# Design review of a minibinder against a Brockvirinae HAD-like protein

The target is a HAD-like domain-containing protein from Brockvirinae, and the sequence used here may be a single domain of it.

Target sequence: MKDLSKCKYIAIDFDDTIVRSEFPNIVGLQPHAKEVINSLYKSGKQILIWTCREGEELEQAKSFLAECGINYHYINENHPDLMKAYGNNSRKLGADVYIDDKGHTTEYVNWREILKQFLGGKAHE

Starting minibinder, 71 residues: GITEDDVMFGQHIAEIKYFRPYKKQYAKEVKGLDPKSPEYKAKYKEFKKAKRAFRKKVKPEVIAALKALQQ

In silico complex, binder last:
Amino acid sequence: MKDLSKCKYIAIDFDDTIVRSEFPNIVGLQPHAKEVINSLYKSGKQILIWTCREGEELEQAKSFLAECGINYHYINENHPDLMKAYGNNSRKLGADVYIDDKGHTTEYVNWREILKQFLGGKAHE
Amino acid sequence: GITEDDVMFGQHIAEIKYFRPYKKQYAKEVKGLDPKSPEYKAKYKEFKKAKRAFRKKVKPEVIAALKALQQ
């Protein structure tokens, strides 16, 4: 079992993870997403937003994140080097964990439970 | 070992690479539609189904590719 408290680099999907979306439409933030992401950011974690959005849709996502005040270090678009890494476990983005809604389940990611997993590891140390 | 995170990340990369043409066509079809309209919602529902089906279909290939890279 991965000890999330020791993860330094956190990759997070955008659609249906940070926001509720009806792609490409952004409906709104997932409950507590801003609170938790910013808490992880403030705690020293590296926040990498990893999204399938490109072009205009990616710029829309960037604008939304800025407007909402969500802090992150990098937002990755389809970089050619990352496309070559298909099936590669090296995680050149430096991510220790990838947070995603699994693409087809409920629209609500339990962000506070995710935060507890990061803090619970700290409590075990 | 190969983790669930590794598999999900691989599926994400596969989606960028091979599902992209469908996504671009879908984006054109909904451009200009009211997001609250029944037409937009119907098209989005089909888009979600196609995305889910694609990720399910590609999963064994992602796992095989990950195993090959461990060598």

The site runs from a hydrophobic patch around target W50, L93 and Y98, across a loop carrying C52 and E54, to the segment from S21 to N25. Helix 1 of the binder lies along the patch and the loop, and both binder helices meet target F23. All structures and binding effects described here are predicted by computation, and none has been measured. Each mutant is made from, and compared with, the current lead, meaning the best design so far.

## The W50 patch and the F23 segment

The mutant H12→Q ranks worse than the starting design. In helix 1, the histidine rests against target W50, T51 and C52 and hydrogen-bonds to Y98. The glutamine version cannot be placed reliably on the target, so the ring's packing may matter in this particular background.

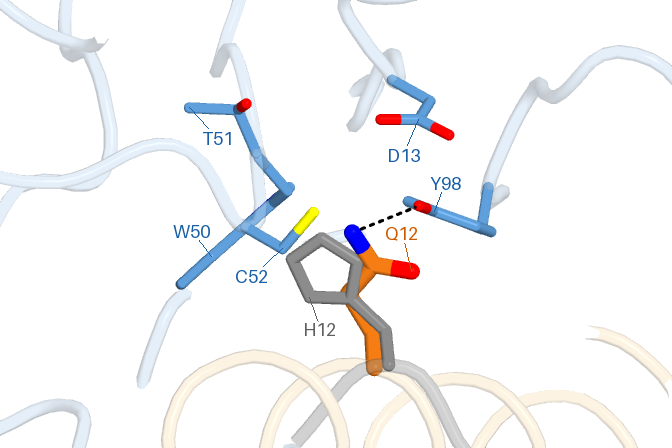
H12→Q beside target W50, C52 and Y98, with the old side chain in gray, the new one in orange and target residues in blue. Here and below, any dashes link polar atoms that lie close in one sampled model; the text counts only contacts that most of the models share.

Y40→S is predicted to impair binding. From helix 2, the tyrosine hydrogen-bonds to the target backbone at E22, F23 and N25, whereas the mutant has no dependable pose. Serine keeps a hydroxyl but is probably too short to bring it to that backbone.

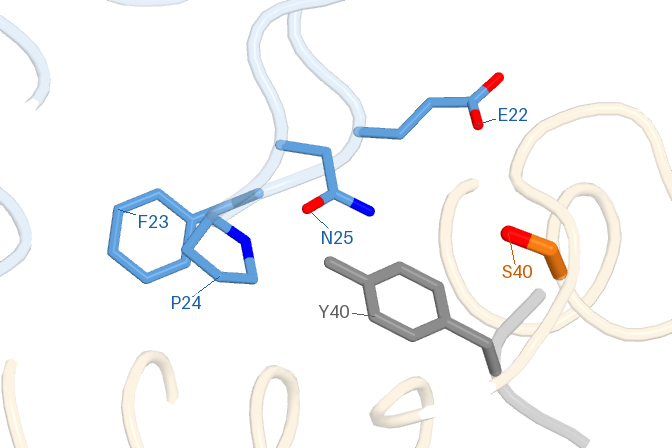
Y40→S beside target E22, F23, P24 and N25.

F9→M + H12→Q + I13→Q gives a poorer predicted binder. Besides the histidine, it replaces binder F9, which lies against target W50 and L93, and binder I13, which meets target Y86. The resulting complex is too uncertain to read, and the loss cannot be divided among these helix 1 mutations, although H12→Q already hurts this design by itself.

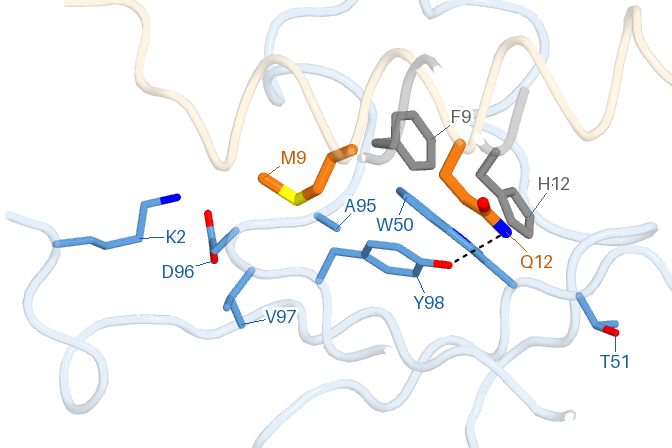
H12→Q and F9→M with target W50, V97 and Y98.

Y44→I + K48→H is expected to hurt. In helix 2, Y44 covers target E22 and F23 and hydrogen-bonds to the backbone of S21, while binder K48 has no steady partner. No convincing placement emerges for the mutant. Losing the aromatic ring is a plausible cause, but neither mutation is tested alone.

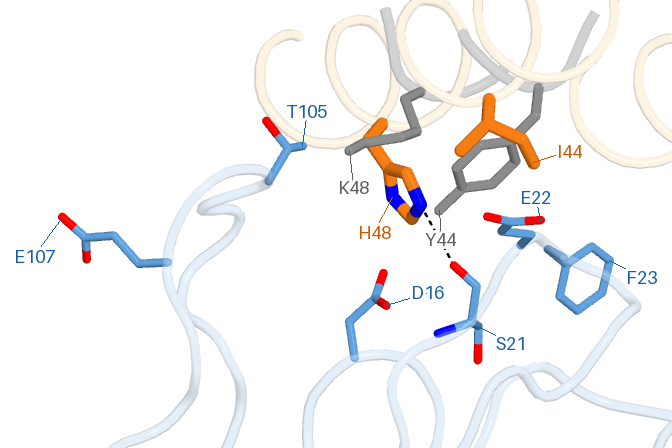
Y44→I + K48→H with target S21, E22, F23 and T105.

## Along helix 2

V62→Y is predicted to be harmless but brings no gain, and the starting design stays the lead. Neither valine nor tyrosine holds a steady target contact from this late position in helix 2. Binder I13 loses its contact with target Y86 at no apparent cost.

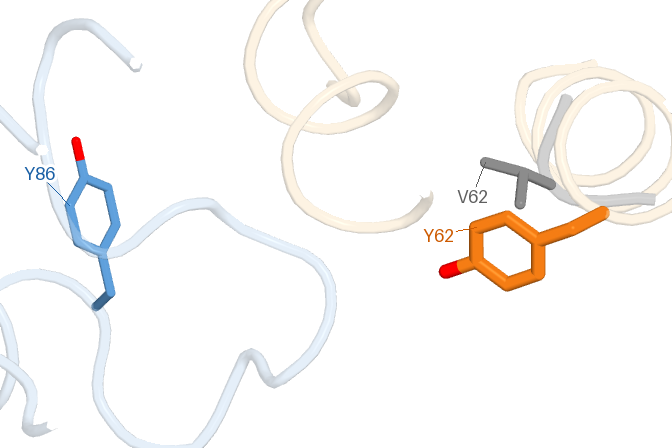
V62→Y with target Y86.

The mutant I16→T + Y44→H + F47→Y ranks worse. In the lead, I16 of helix 1 touches target C52, and binder Y44 and F47 both lean on target F23. Each replacement is more polar, which may suit these packing roles poorly, but the mutant's position on the target is too doubtful to show what gives way.

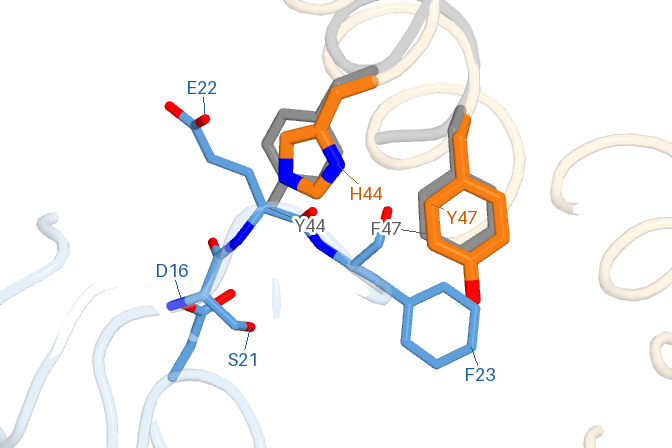
Y44→H and F47→Y, with the mutant laid onto the earlier design's pose, near target S21, E22 and F23.

## The Y98 strand and the acidic loops

D5→N is predicted to improve binding and becomes the current lead. Near the start of helix 1, aspartate forms a salt bridge with target K2. Asparagine instead lies against target Y98 and hydrogen-bonds to its backbone. An amide can donate a hydrogen bond where a carboxylate cannot, which may suit this strand. Nearby, binder F9 gains contact with target Y98, and binder H12 trades packing on target T51 and C52 for a bond to the W50 backbone.

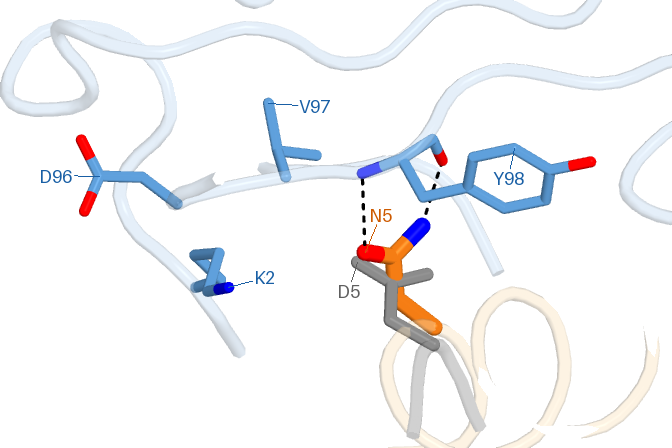
D5→N with target K2, V97 and Y98.

K23→A + K24→R + A65→E ranks better, and all three mutations are carried forward. In helix 1, A23 keeps the lysine's contact with target F23 but not with C52, and R24 forms a salt bridge with target E54, which lysine only grazed. In helix 2, E65 gives up the alanine's contact with target Y86. The binder also shifts, and its R20 gains a hydrogen bond to the target C52 backbone while some contacts early in helix 1 lapse. The new salt bridge may contribute, but this mutant does not isolate it.

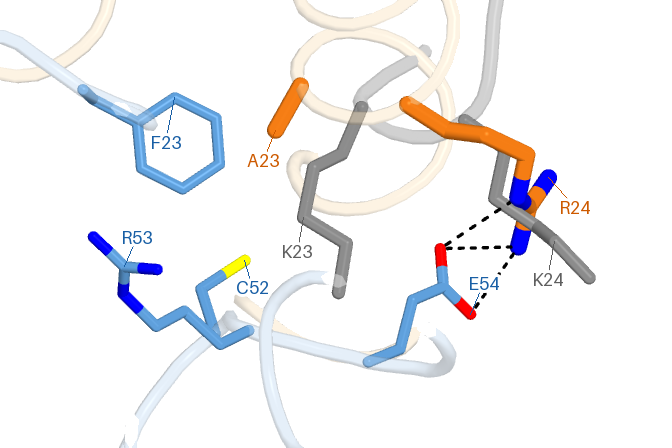
K23→A and K24→R with target F23, C52 and E54.

R24→H is predicted to be harmful. Histidine still touches target E54, but the salt bridge is gone, and new contacts from binder H12 and A27 do not make up for the change. A shorter, mostly neutral side chain seems to leave the glutamate without a good charged partner.

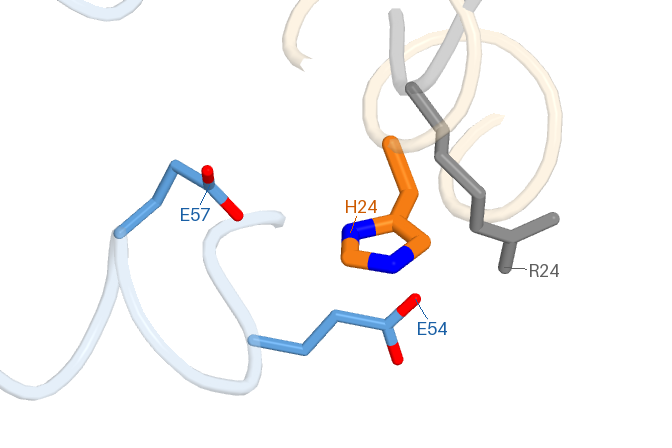
R24→H with target E54 and E57.

K31→F + F47→W + R55→A ranks far worse. In the current lead, K31 in the binder's loop pairs with target E56, and R55 in helix 2 pairs with target D13, D100 and D101. The mutant removes both charges, enlarges the ring facing target F23, and finds no trustworthy binding position. Lost salt bridges, crowding or both could be responsible.

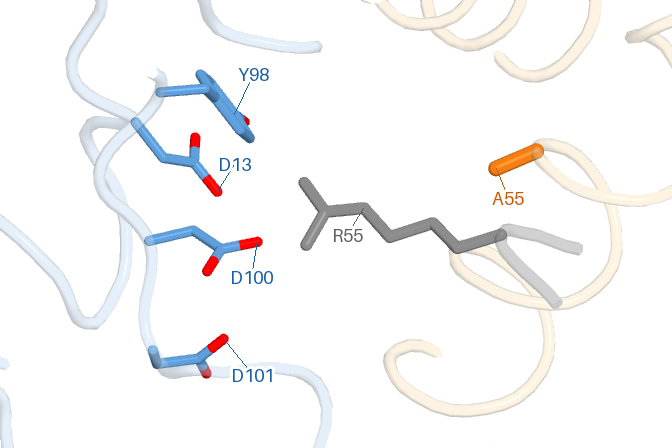
R55→A with target D13, D100 and D101.

## The middle of helix 1

F9→M alone makes a better predicted binder and is kept. In the lead, phenylalanine touches target W50, L82 and Y86. Methionine retains W50 and settles against target L93, A95, V97 and Y98, suggesting that a flexible chain fits this hydrophobic patch better than a rigid ring. Binder H12 regains its bond to the target W50 backbone, and binder I13 now meets W50 too.

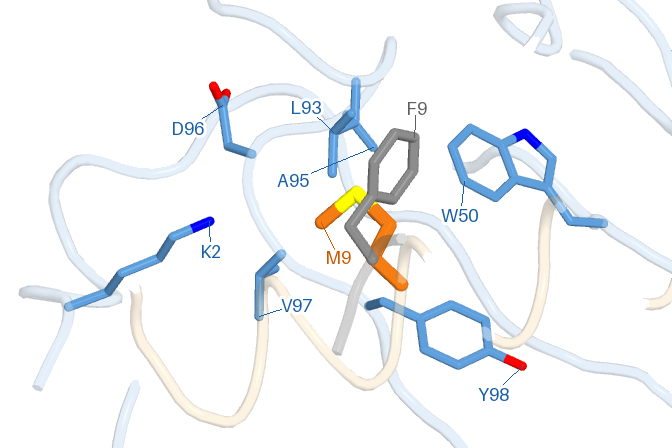
F9→M, with the old binder laid onto the new pose, among target W50, L93, A95, V97 and Y98.

K17→Y + R20→A + V62→K is expected to hurt. Binder K17 loses its salt bridge with target D81, and the tyrosine only brushes target R91 and L93. Binder A20 still touches target C52 and E54 but cannot make the arginine's hydrogen bonds to the T51 and C52 backbone. Binder K62 has no steady contact. The whole binder moves, gaining contacts at its N-terminus while its N5 and M8 leave target Y98. The lost polar anchors may explain this, though their effects are not separated.

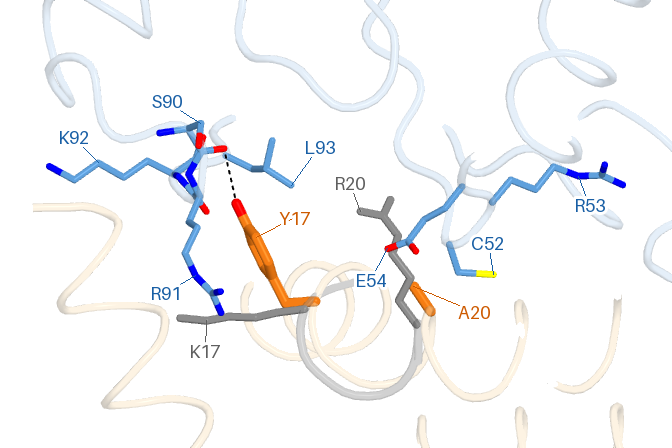
R20→A and K17→Y with target C52, E54, R91 and L93.

H12→Q + Y26→H + Y44→F ranks better and becomes the current lead. Binder Q12 keeps the histidine's hydrogen bonds to target Y98 and the W50 backbone, and now also bonds to target D13. Binder H26 preserves the tyrosine's packing and backbone bond at target F23. Binder F44 still covers target E22 and F23, without the bond to S21. The D13 bond is a plausible source of the gain, but no single mutation can be credited. Since H12→Q hurts the starting design, its effect appears to depend on the surrounding sequence.

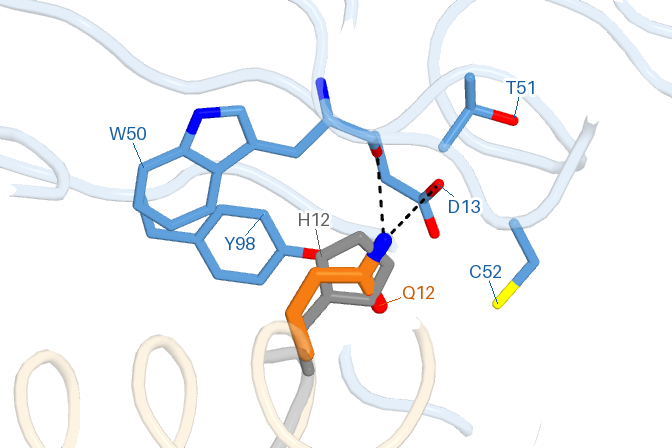
H12→Q with target D13, W50 and Y98.

## Charged groups around the interface

The reversion N5→D is predicted to impair binding. Asparagine sits against target V97 and Y98 and bonds to the Y98 backbone, whereas aspartate scarcely reaches target K2. Binder I16 also loses target C52. The preference for the amide thus holds in both backgrounds.

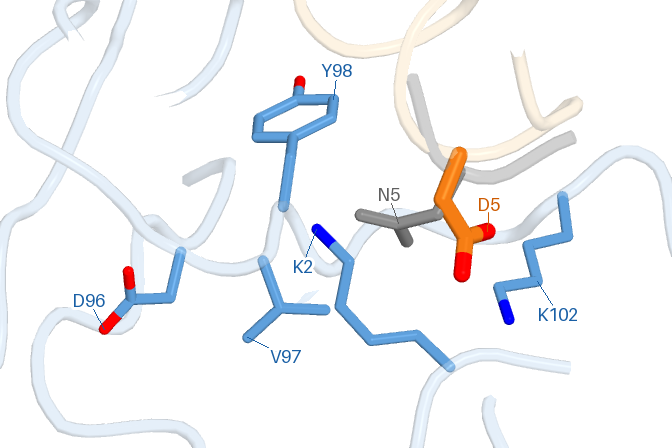
N5→D with target K2, V97 and Y98.

E15→R + I16→M is expected to help, and both helix 1 mutations join the lead. Glutamate only skims target C52, while arginine forms a salt bridge with target D100. Methionine keeps the isoleucine's contacts with target W50 and C52 but not T51, and binder R55 gains contact with target G103. Reversing the charge beside an acidic loop is the likelier cause, although the pair is only tested together.

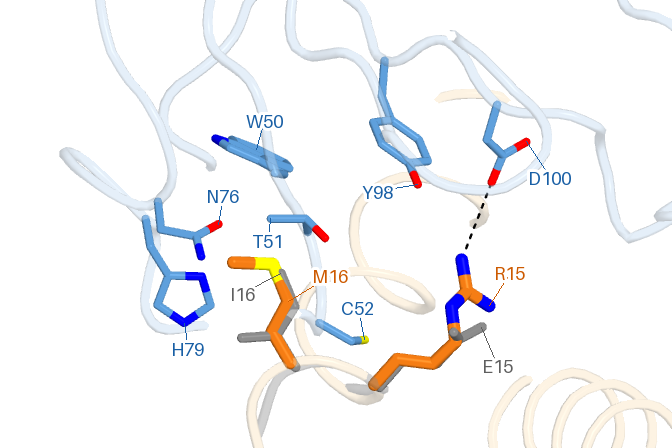
E15→R + I16→M with target W50, C52 and D100.

R24→I + K41→R + K48→E ranks about the same and is not adopted. Binder I24 touches target E54 without a salt bridge, but binder R20 takes over that pairing, which may explain the contrast with R24→H. Binder R41 keeps the bridge to target E22. Binder E48 adds a hydrogen bond to target T105 but brings its negative charge close to target D16. These gains and losses may cancel.

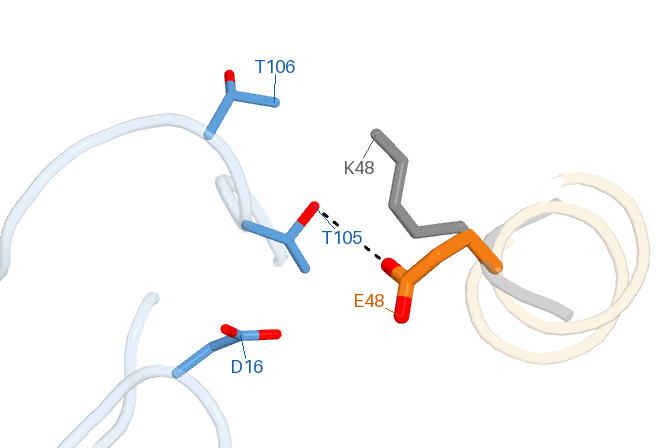
K48→E with target D16, T105 and T106.

## The whole interface

The best design carries D5→N + F9→M + H12→Q + E15→R + I16→M + K23→A + K24→R + Y26→H + Y44→F + A65→E. It ranks far better than the start, and its interface is predicted with confidence.

Final sequence: GITENDVMMGQQIARMKYFRPYARQHAKEVKGLDPKSPEYKAKFKEFKKAKRAFRKKVKPEVIAELKALQQ

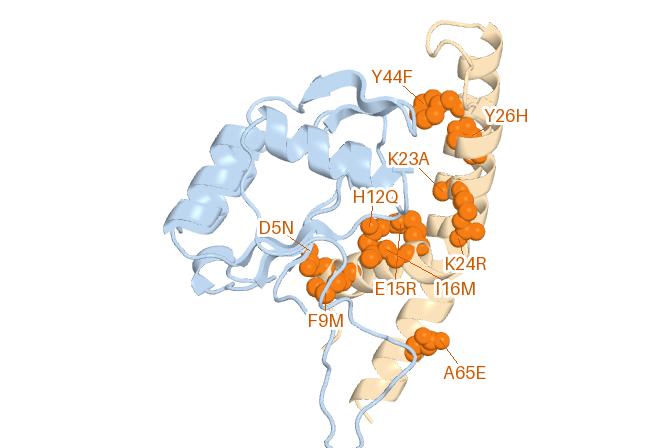
The final complex, with the target in pale blue, the binder in pale orange and side chains that differ from the start as orange spheres.

Along helix 1, the predictions most clearly favor asparagine at binder position 5, for the target Y98 backbone, and flexible, hydrophobic methionine at 9, for the W50 patch. Glutamine at 12 suits target D13, W50 and Y98, though only in the later design and alongside other mutations. Position 16 stays hydrophobic in every lead.

Around target F23, the favored designs keep binder Y40 for its backbone hydrogen bonds, along with aromatic rings at 26, 44 and 47. The hydroxyl at 44 appears dispensable. They also meet the target's acids with positive charges: binder R15 and R55 at D100, R24 at E54, K31 at E56 and K41 at E22, while binder R20 holds the backbone of the target's C52 loop. Much of this evidence comes from combined mutations.

The predictions argue against aspartate at binder position 5, a short side chain at 40, and leaving target E54 without a positive partner. Less directly, they discourage isoleucine or histidine at 44, larger or more polar rings at 47, and removal of the basic side chains at 20, 31 and 55.